# Side-chain replacements in a minibinder against a helix-turn-helix protein

The starting design was a helical minibinder of 88 residues, modelled against a helix-turn-helix domain-containing protein from Pseudomonadota.

Target sequence: MNRNKTKTSINAPDWHRAQIQCALRMKGYSLAQLSREYGLSSGTLANALSKPWLKGELIIAMKIGIPPEKIWPSRYYDDEKPVKRILRKVY

Starting binder: SEEEAAEEDDGPELKGLRFAAKELLKYFKKLVRMVEGTVDKNPDVKELKKDFKKVKKDGDEKDYMKLLKKMLKLILAQMAAVAEKEAQ

The predicted pose of the binder on its target:
């Protein structure tokens, strides 16, 4: 009955914030630059690294070129529990 | 003192790249420890430390970018190893 929620993952751990920022850099972006491109203050998009925020996660994942559930598995999978984000994914 | 001299040559862009490499190496070591219990047995940790020291001493932006790309690949592979161990 133990399910992997936030600290341990069935698949893989969440990406570390340095890893995410570096992957964006490889694509030619910074979080501050992307924030401004989306009409946000330059520090706003970094909030997606600290806590669940679907809009910011989708922006970052799109620019990296990797589905967001591969970057933050803990935010998109909670086993078979219905979560707003899980409803967008195939079980 | 040679490490300080290499850092003194860095412009703002190189300082940011060095910080990123430092953070990724730290994270990679953490992932290795989660699987192996130590970093001492891991040849990739030894190689990344050597590469990072060389890039800090002699590296330009291209050298840092190459190092970061290598670190990202190793981190992704190590994350898979962590997931496999936790499934056991």

The binder rested on the target through its second and fourth helices. From helix 2, L17 touched target R25, L24 lay against target A18, Q19 and C22, and Y27 met target H16 while hydrogen-bonding to the backbone of target D14. In helix 4, M65, L68, L72 and I75 followed the target helix bearing Q19, C22 and M26, while L76, M79, V82 and A83 covered the target loop containing A12, P13 and W15.

All structures and effects on binding described here came from computation, and none from experiment. Each candidate was made from the best design so far, the current lead, and compared with it.

## D9G

The first candidate replaced binder D9, a loop residue without steady target contact, with glycine. Predicted binding was essentially unchanged, and the starting design remained the current lead. The glycine found no lasting partner either, suggesting that this position contributed little in that setting.

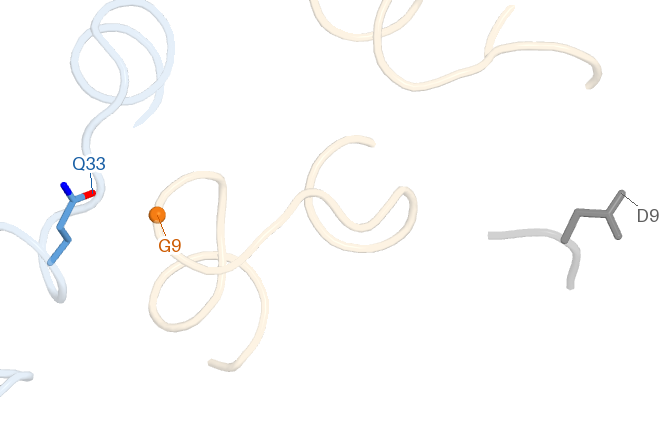
D9G near target Q33, with the old binder laid onto the new pose (old side chain gray, new residue orange, target residues blue). Each close-up shows one of several predicted models, with close polar atoms joined by dashes; only those that persist from model to model count as bonds in the text.

## M79Q

Binder M79, which lay against target P13 and W15, became glutamine. Predicted affinity rose sharply, and the replacement was carried forward. Q79 still touched target P13 and added a hydrogen bond to target Q19. Glutamine has roughly the reach of methionine but ends in an amide, which probably suited this polar neighbour.

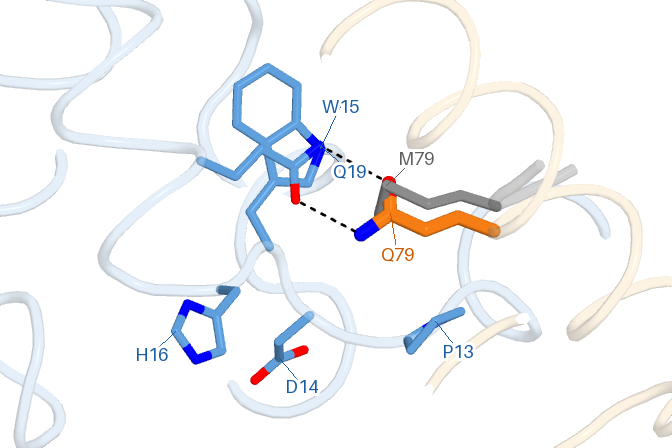
M79Q with target P13, D14, W15, H16 and Q19.

## L24I and L72F

Two binder leucines changed together, L24 to isoleucine and L72 to phenylalanine. Both had touched target Q19 and C22, and L24 also met target A18. The candidate was a far poorer predicted binder and was dropped. It could not be placed reliably on the target. Branching near the backbone or a bulky ring may have spoiled a close fit, but the effects could not be separated.

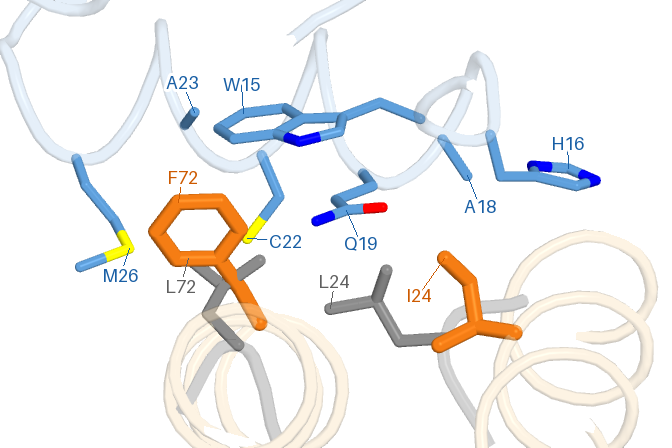
L24I and L72F with target residues including A18, Q19 and C22.

## E86N

Near the end of binder helix 4, E86 only grazed target N11. With asparagine in its place, predicted affinity was higher, and this candidate became the current lead. N86 hydrogen-bonded to the backbone of target N11. Its amide can donate a hydrogen bond, as a charged glutamate cannot, which may explain the gain.

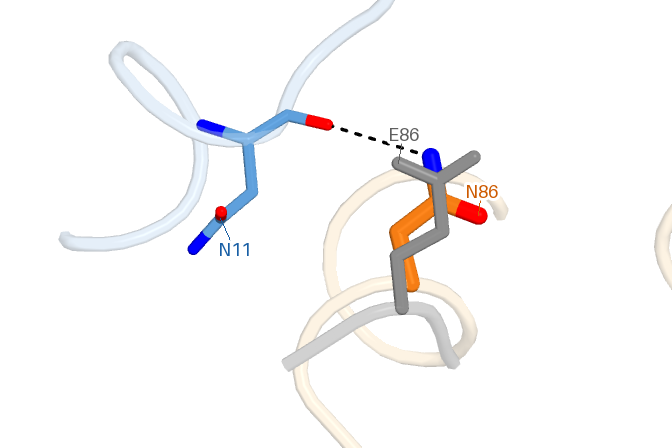
E86N beside target N11.

## M65Q

Glutamine was substituted for binder M65, which rested against target R25 and M26. Predicted binding was reduced, so methionine stayed. Q65 made only marginal contact with target M26, and a polar amide may have been a poor neighbour for that nonpolar side chain.

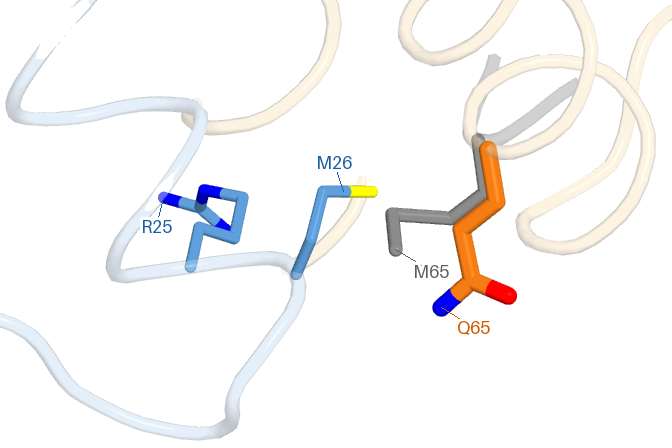
M65Q with target R25 and M26.

## Q79M

Binder Q79, hydrogen-bonded to target Q19, was returned to methionine. The candidate came out behind in the prediction, and glutamine was retained. Methionine lay against target P13 and W15 but lacked the hydrogen bond, supporting the inference that the polar contact was worth more.

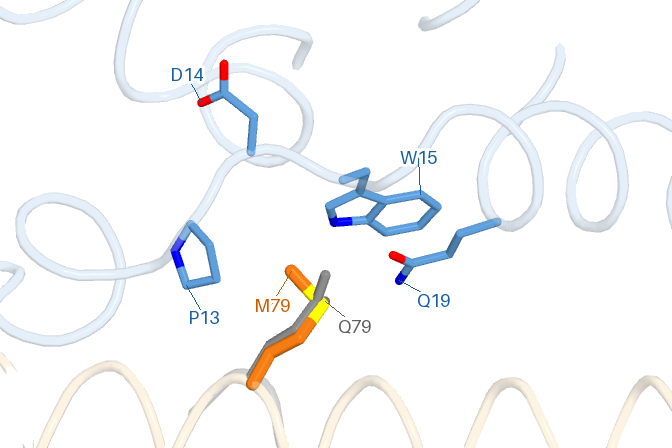
Q79M with target P13, D14, W15 and Q19.

## L24G

Glycine at binder position 24 removed the leucine side chain that met target A18, Q19 and C22. Predicted affinity fell steeply, and the current lead stood. No dependable bound arrangement emerged. The loss of nonpolar contact, along with glycine's tendency to destabilize helices, was a plausible cause.

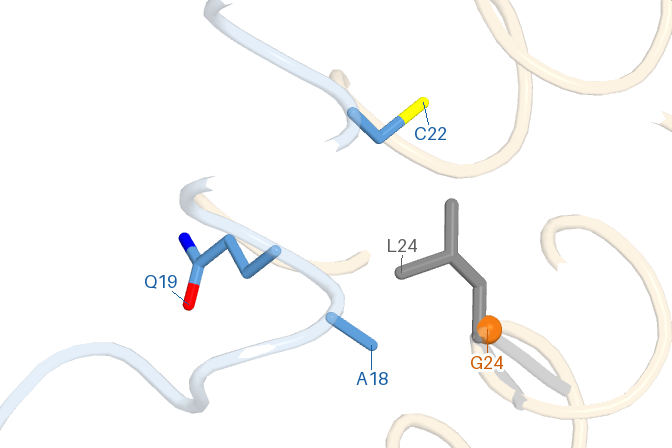
L24G laid onto the earlier design's pose, with target A18, Q19 and C22.

## L24R

The same binder leucine, seated on target A18, Q19 and C22, was next exchanged for arginine. Predicted affinity was much lower, and leucine was kept. The binder adopted a different pose, with R24 touching target L58 and forming a salt bridge with target E69. The original site apparently could not accommodate a long, charged side chain.

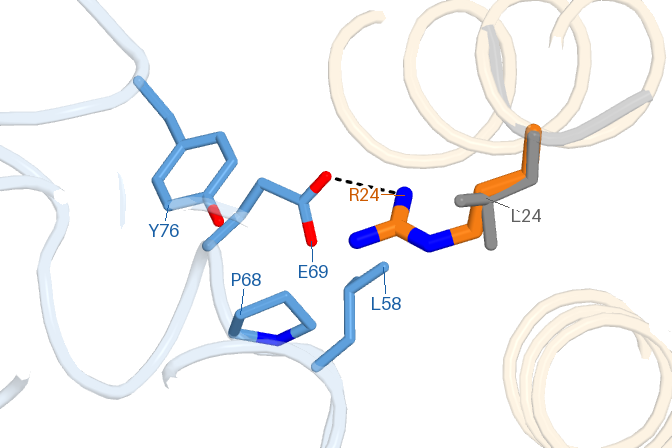
L24R with target L58, P68, E69 and Y76, the old binder laid onto the new pose.

## L76F

Binder L76, in contact with target W15, became phenylalanine. This was a poorer predicted binder and was set aside. F76 still lay against target W15, so the contacts did not explain the decline.

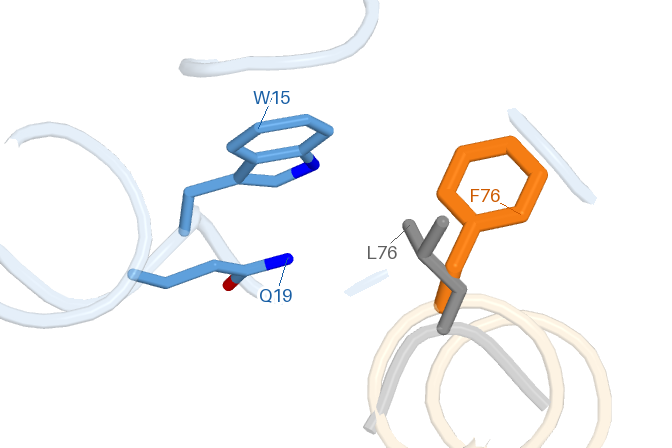
L76F with target W15 and Q19.

## E23G and L68F

Glycine replaced binder E23, which brushed target A18, and phenylalanine replaced binder L68, which met target C22 and M26. Predicted binding was greatly reduced, and neither replacement was kept. Both positions retained their partners, but binder N86 lost its hydrogen bond to target N11. A more flexible helix 2 or the larger ring could have shifted the binder, though neither was examined alone.

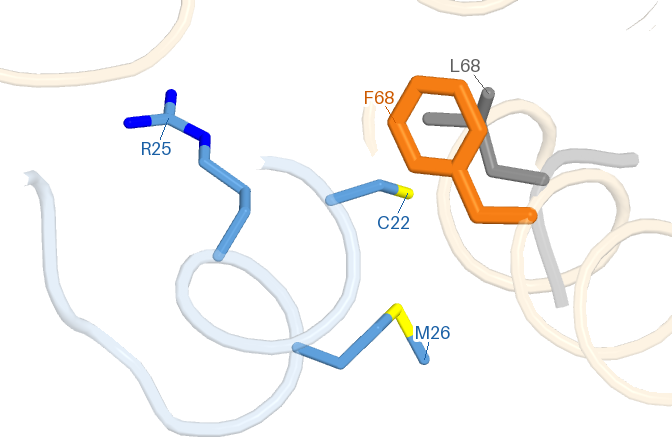
L68F with target C22, R25 and M26.

## A83L

Binder A83, lying against target N11 and A12, was enlarged to leucine. The candidate came out far behind in the prediction and was discarded. L83 touched target A12 and P13, and binder L72 reached target A23, but binder I75, V82 and N86 lost their respective interactions with target Q19, P13 and N11. The added bulk probably displaced helix 4.

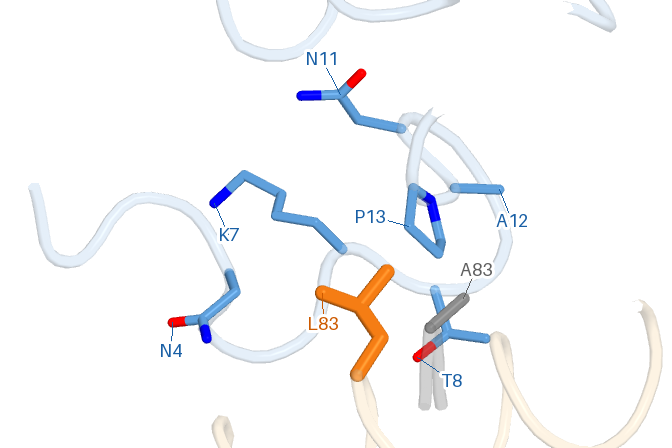
A83L with target residues including T8, N11, A12 and P13.

## E7L and D9G

Neither binder E7, in helix 1, nor binder D9 had steady target contact before they became leucine and glycine, respectively. Predicted binding was improved, and both replacements entered the current lead.

L7 lay against target Q21, the backbones of L7 and G9 hydrogen-bonded to target R25, and that of G9 also bonded to target S30. Binder E4 and D10 formed salt bridges with target R17 and R36, respectively, and binder E8 made a backbone-to-backbone hydrogen bond with target A32. Meanwhile, binder L17 left target R25, and binder L68 left target M26. Since D9G alone had earlier made no difference, leucine probably helped to anchor this segment, although it may have needed glycine's flexibility to do so.

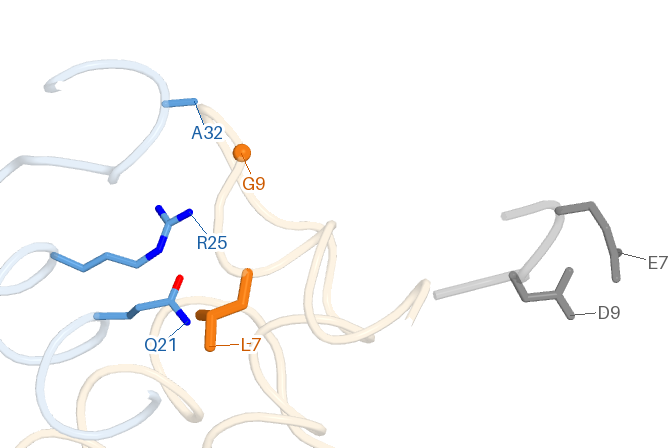
E7L and D9G with target Q21, R25 and A32, the old binder laid onto the new pose.

## E8T and L68I

Binder E8, bonded through its backbone to target A32, became threonine, while binder L68, touching target C22, became isoleucine. Predicted affinity held level, and the current lead was retained. Binder T8 kept the backbone bond, hydrogen-bonded to target Q21 and touched target L31, and I68 met target C22 and M26. Binder E23 lost contact with target H16. The added contacts thus brought no evident net benefit.

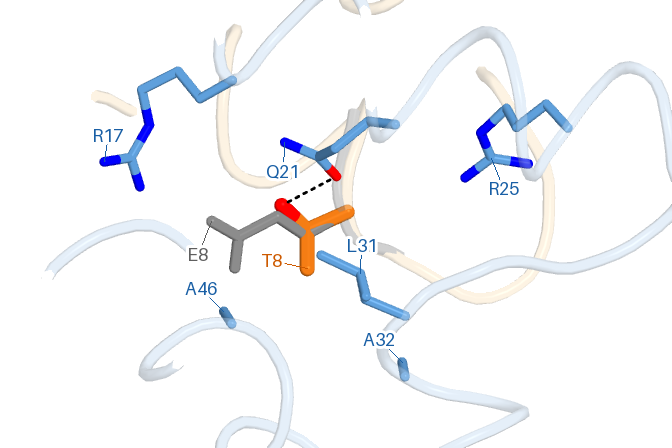
E8T with target residues including Q21, L31 and A32.

## Y27I and A83Q

Isoleucine replaced binder Y27, which touched target H16 and bonded to the backbone of target D14, and glutamine replaced binder A83, then against target T8 and A12. Predicted affinity fell markedly, and the pair was rejected. I27 still met target H16 but had no hydroxyl for the hydrogen bond, and Q83 only skimmed target N11 and A12. Binder E23 gained contact with target A18, whereas binder I75 left target Q19, and binder Q79 and V82 left target P13. These losses resembled those of A83L, but either replacement could have contributed.

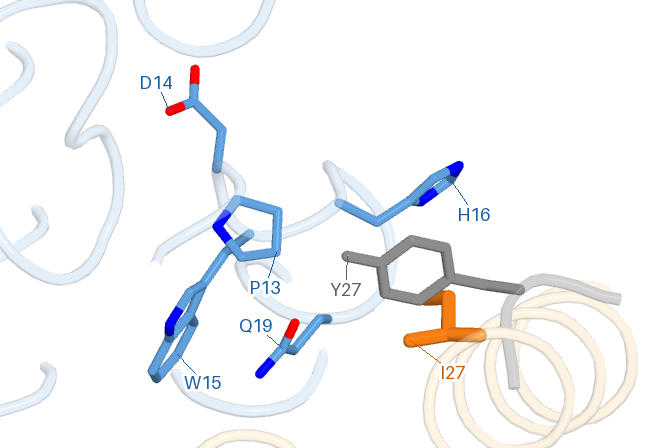
Y27I with target residues including D14, W15 and H16.

## M65G

Binder M65, now resting on target M26, was cut back to glycine. Predicted binding was about the same, and methionine remained. G65 scarcely reached target M26, while binder L7 gained contact with target A18. The earlier cost of glutamine may therefore have reflected its polarity, or the position may have mattered less once helix 1 was engaged.

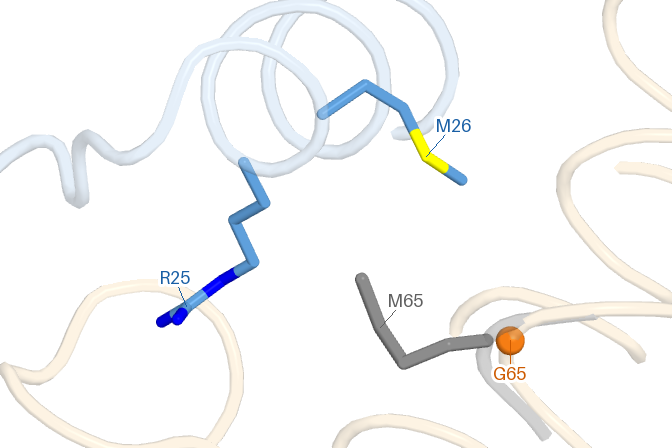
M65G with target R25 and M26.

## N86E

Binder N86, which touched target N11 and bonded to its backbone, was changed back to glutamate. The candidate drew level in the prediction, leaving asparagine in place. E86 made only slight contact with target N11. The hydrogen bond that had seemed useful earlier was perhaps dispensable in the enlarged interface.

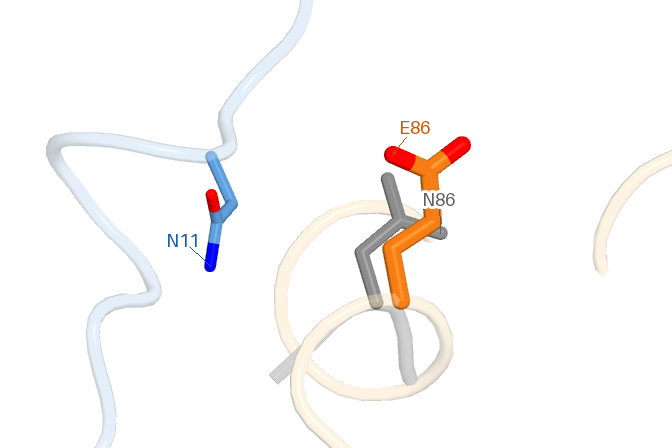
N86E beside target N11.

## D10E

Binder D10, salt-bridged to target R36, was lengthened to glutamate. Predicted affinity hardly moved, and the replacement was not adopted. E10 kept the bridge, touched target A32 and hydrogen-bonded to target S42. Binder L7 reached target A18, and binder E13 formed a salt bridge with target R25. However, binder G9 lost its backbone bonds and binder P12 left target R25, so gains and losses may have cancelled.

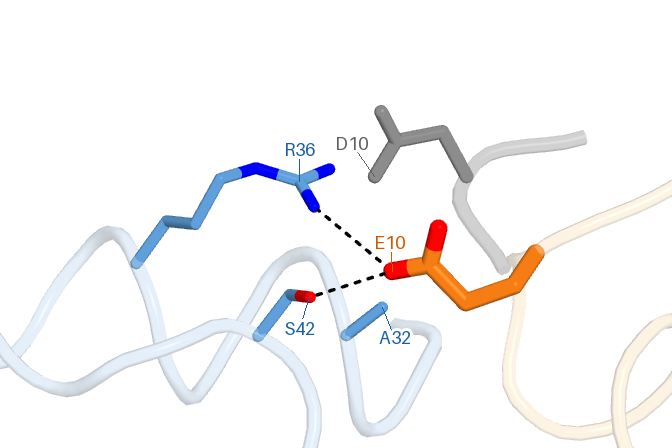
D10E with target A32, R36 and S42, the old binder laid onto the new pose.

## E4G and A83V

Glycine replaced binder E4, the salt-bridge partner of target R17, and valine replaced binder A83, which faced target T8 and A12. The result was a much poorer predicted binder and was not kept. G4 had no lasting contact, V83 retained only target A12, and binder P12 parted from target R25. The missing salt bridge, crowding at position 83, or both could have been responsible.

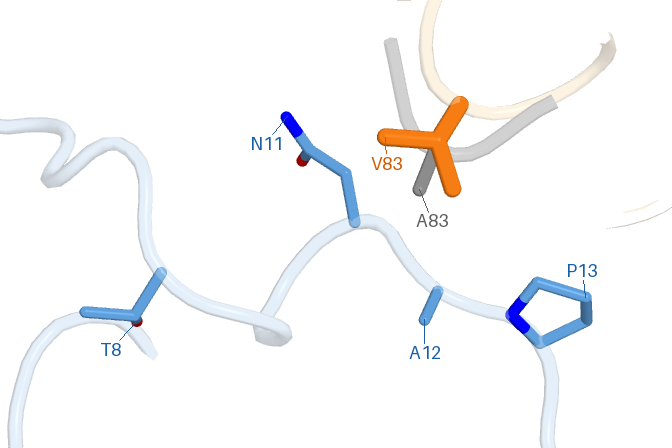
A83V with target T8, N11, A12 and P13.

## E23Q

Binder E23, lying against target H16, was exchanged for glutamine. Predicted binding was effectively unchanged, and the current lead stood. Q23 lightly brushed target H16 and A18, suggesting that the negative charge mattered little here.

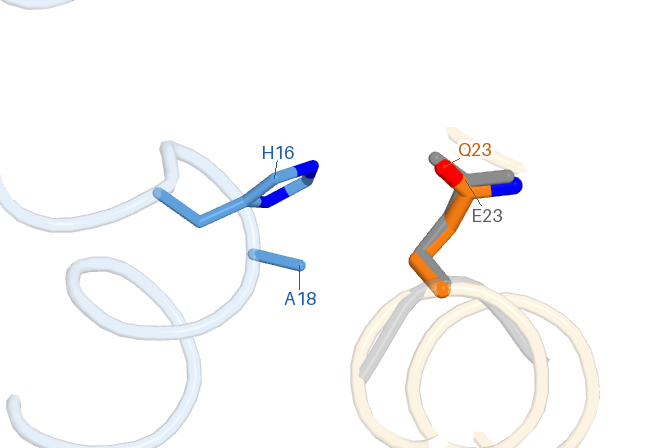
E23Q with target H16 and A18.

## The design carrying E7L, D9G, M79Q and E86N

The best design overall combined E7L, D9G, M79Q and E86N. Its predicted affinity was far higher than that of the starting design, and its interface was modelled with confidence.

Final binder: SEEEAALEGDGPELKGLRFAAKELLKYFKKLVRMVEGTVDKNPDVKELKKDFKKVKKDGDEKDYMKLLKKMLKLILAQQAAVAEKNAQ

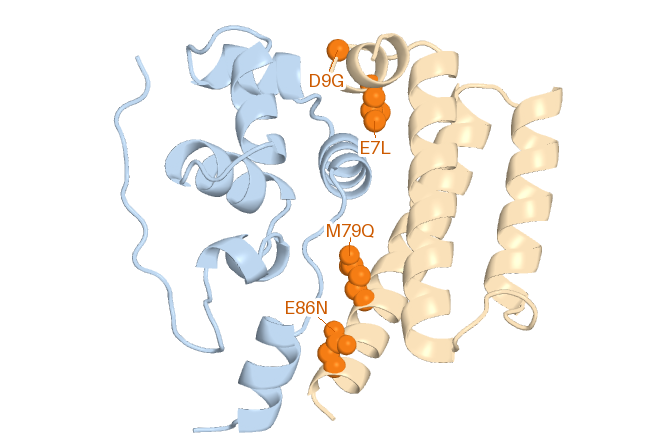
The whole final complex, with the target pale blue, the binder pale orange and side chains that differ from the start as orange spheres.

The predictions favored a nonpolar core over target A18, Q19, C22 and M26, supplied mainly by binder L24, L68 and L72, with leucine preferred to phenylalanine at binder position 76 beside target W15. They also favored an amide at binder position 79 for target Q19 and a small alanine at position 83 against target A12. Binder Y27 provided a hydrogen bond to the target backbone, although its contribution was never isolated. At the margins, binder L7 and G9 together extended the interface to target Q21, R25 and S30, flanked by acidic residues facing target R17 and R36. The value of binder N86 depended on context, and glycine was tolerated at binder position 65 where glutamine had earlier been costly.

The predictions argued most strongly against replacing binder L24 or enlarging binder A83. Every candidate that did either, alone or alongside another replacement, had much lower predicted affinity.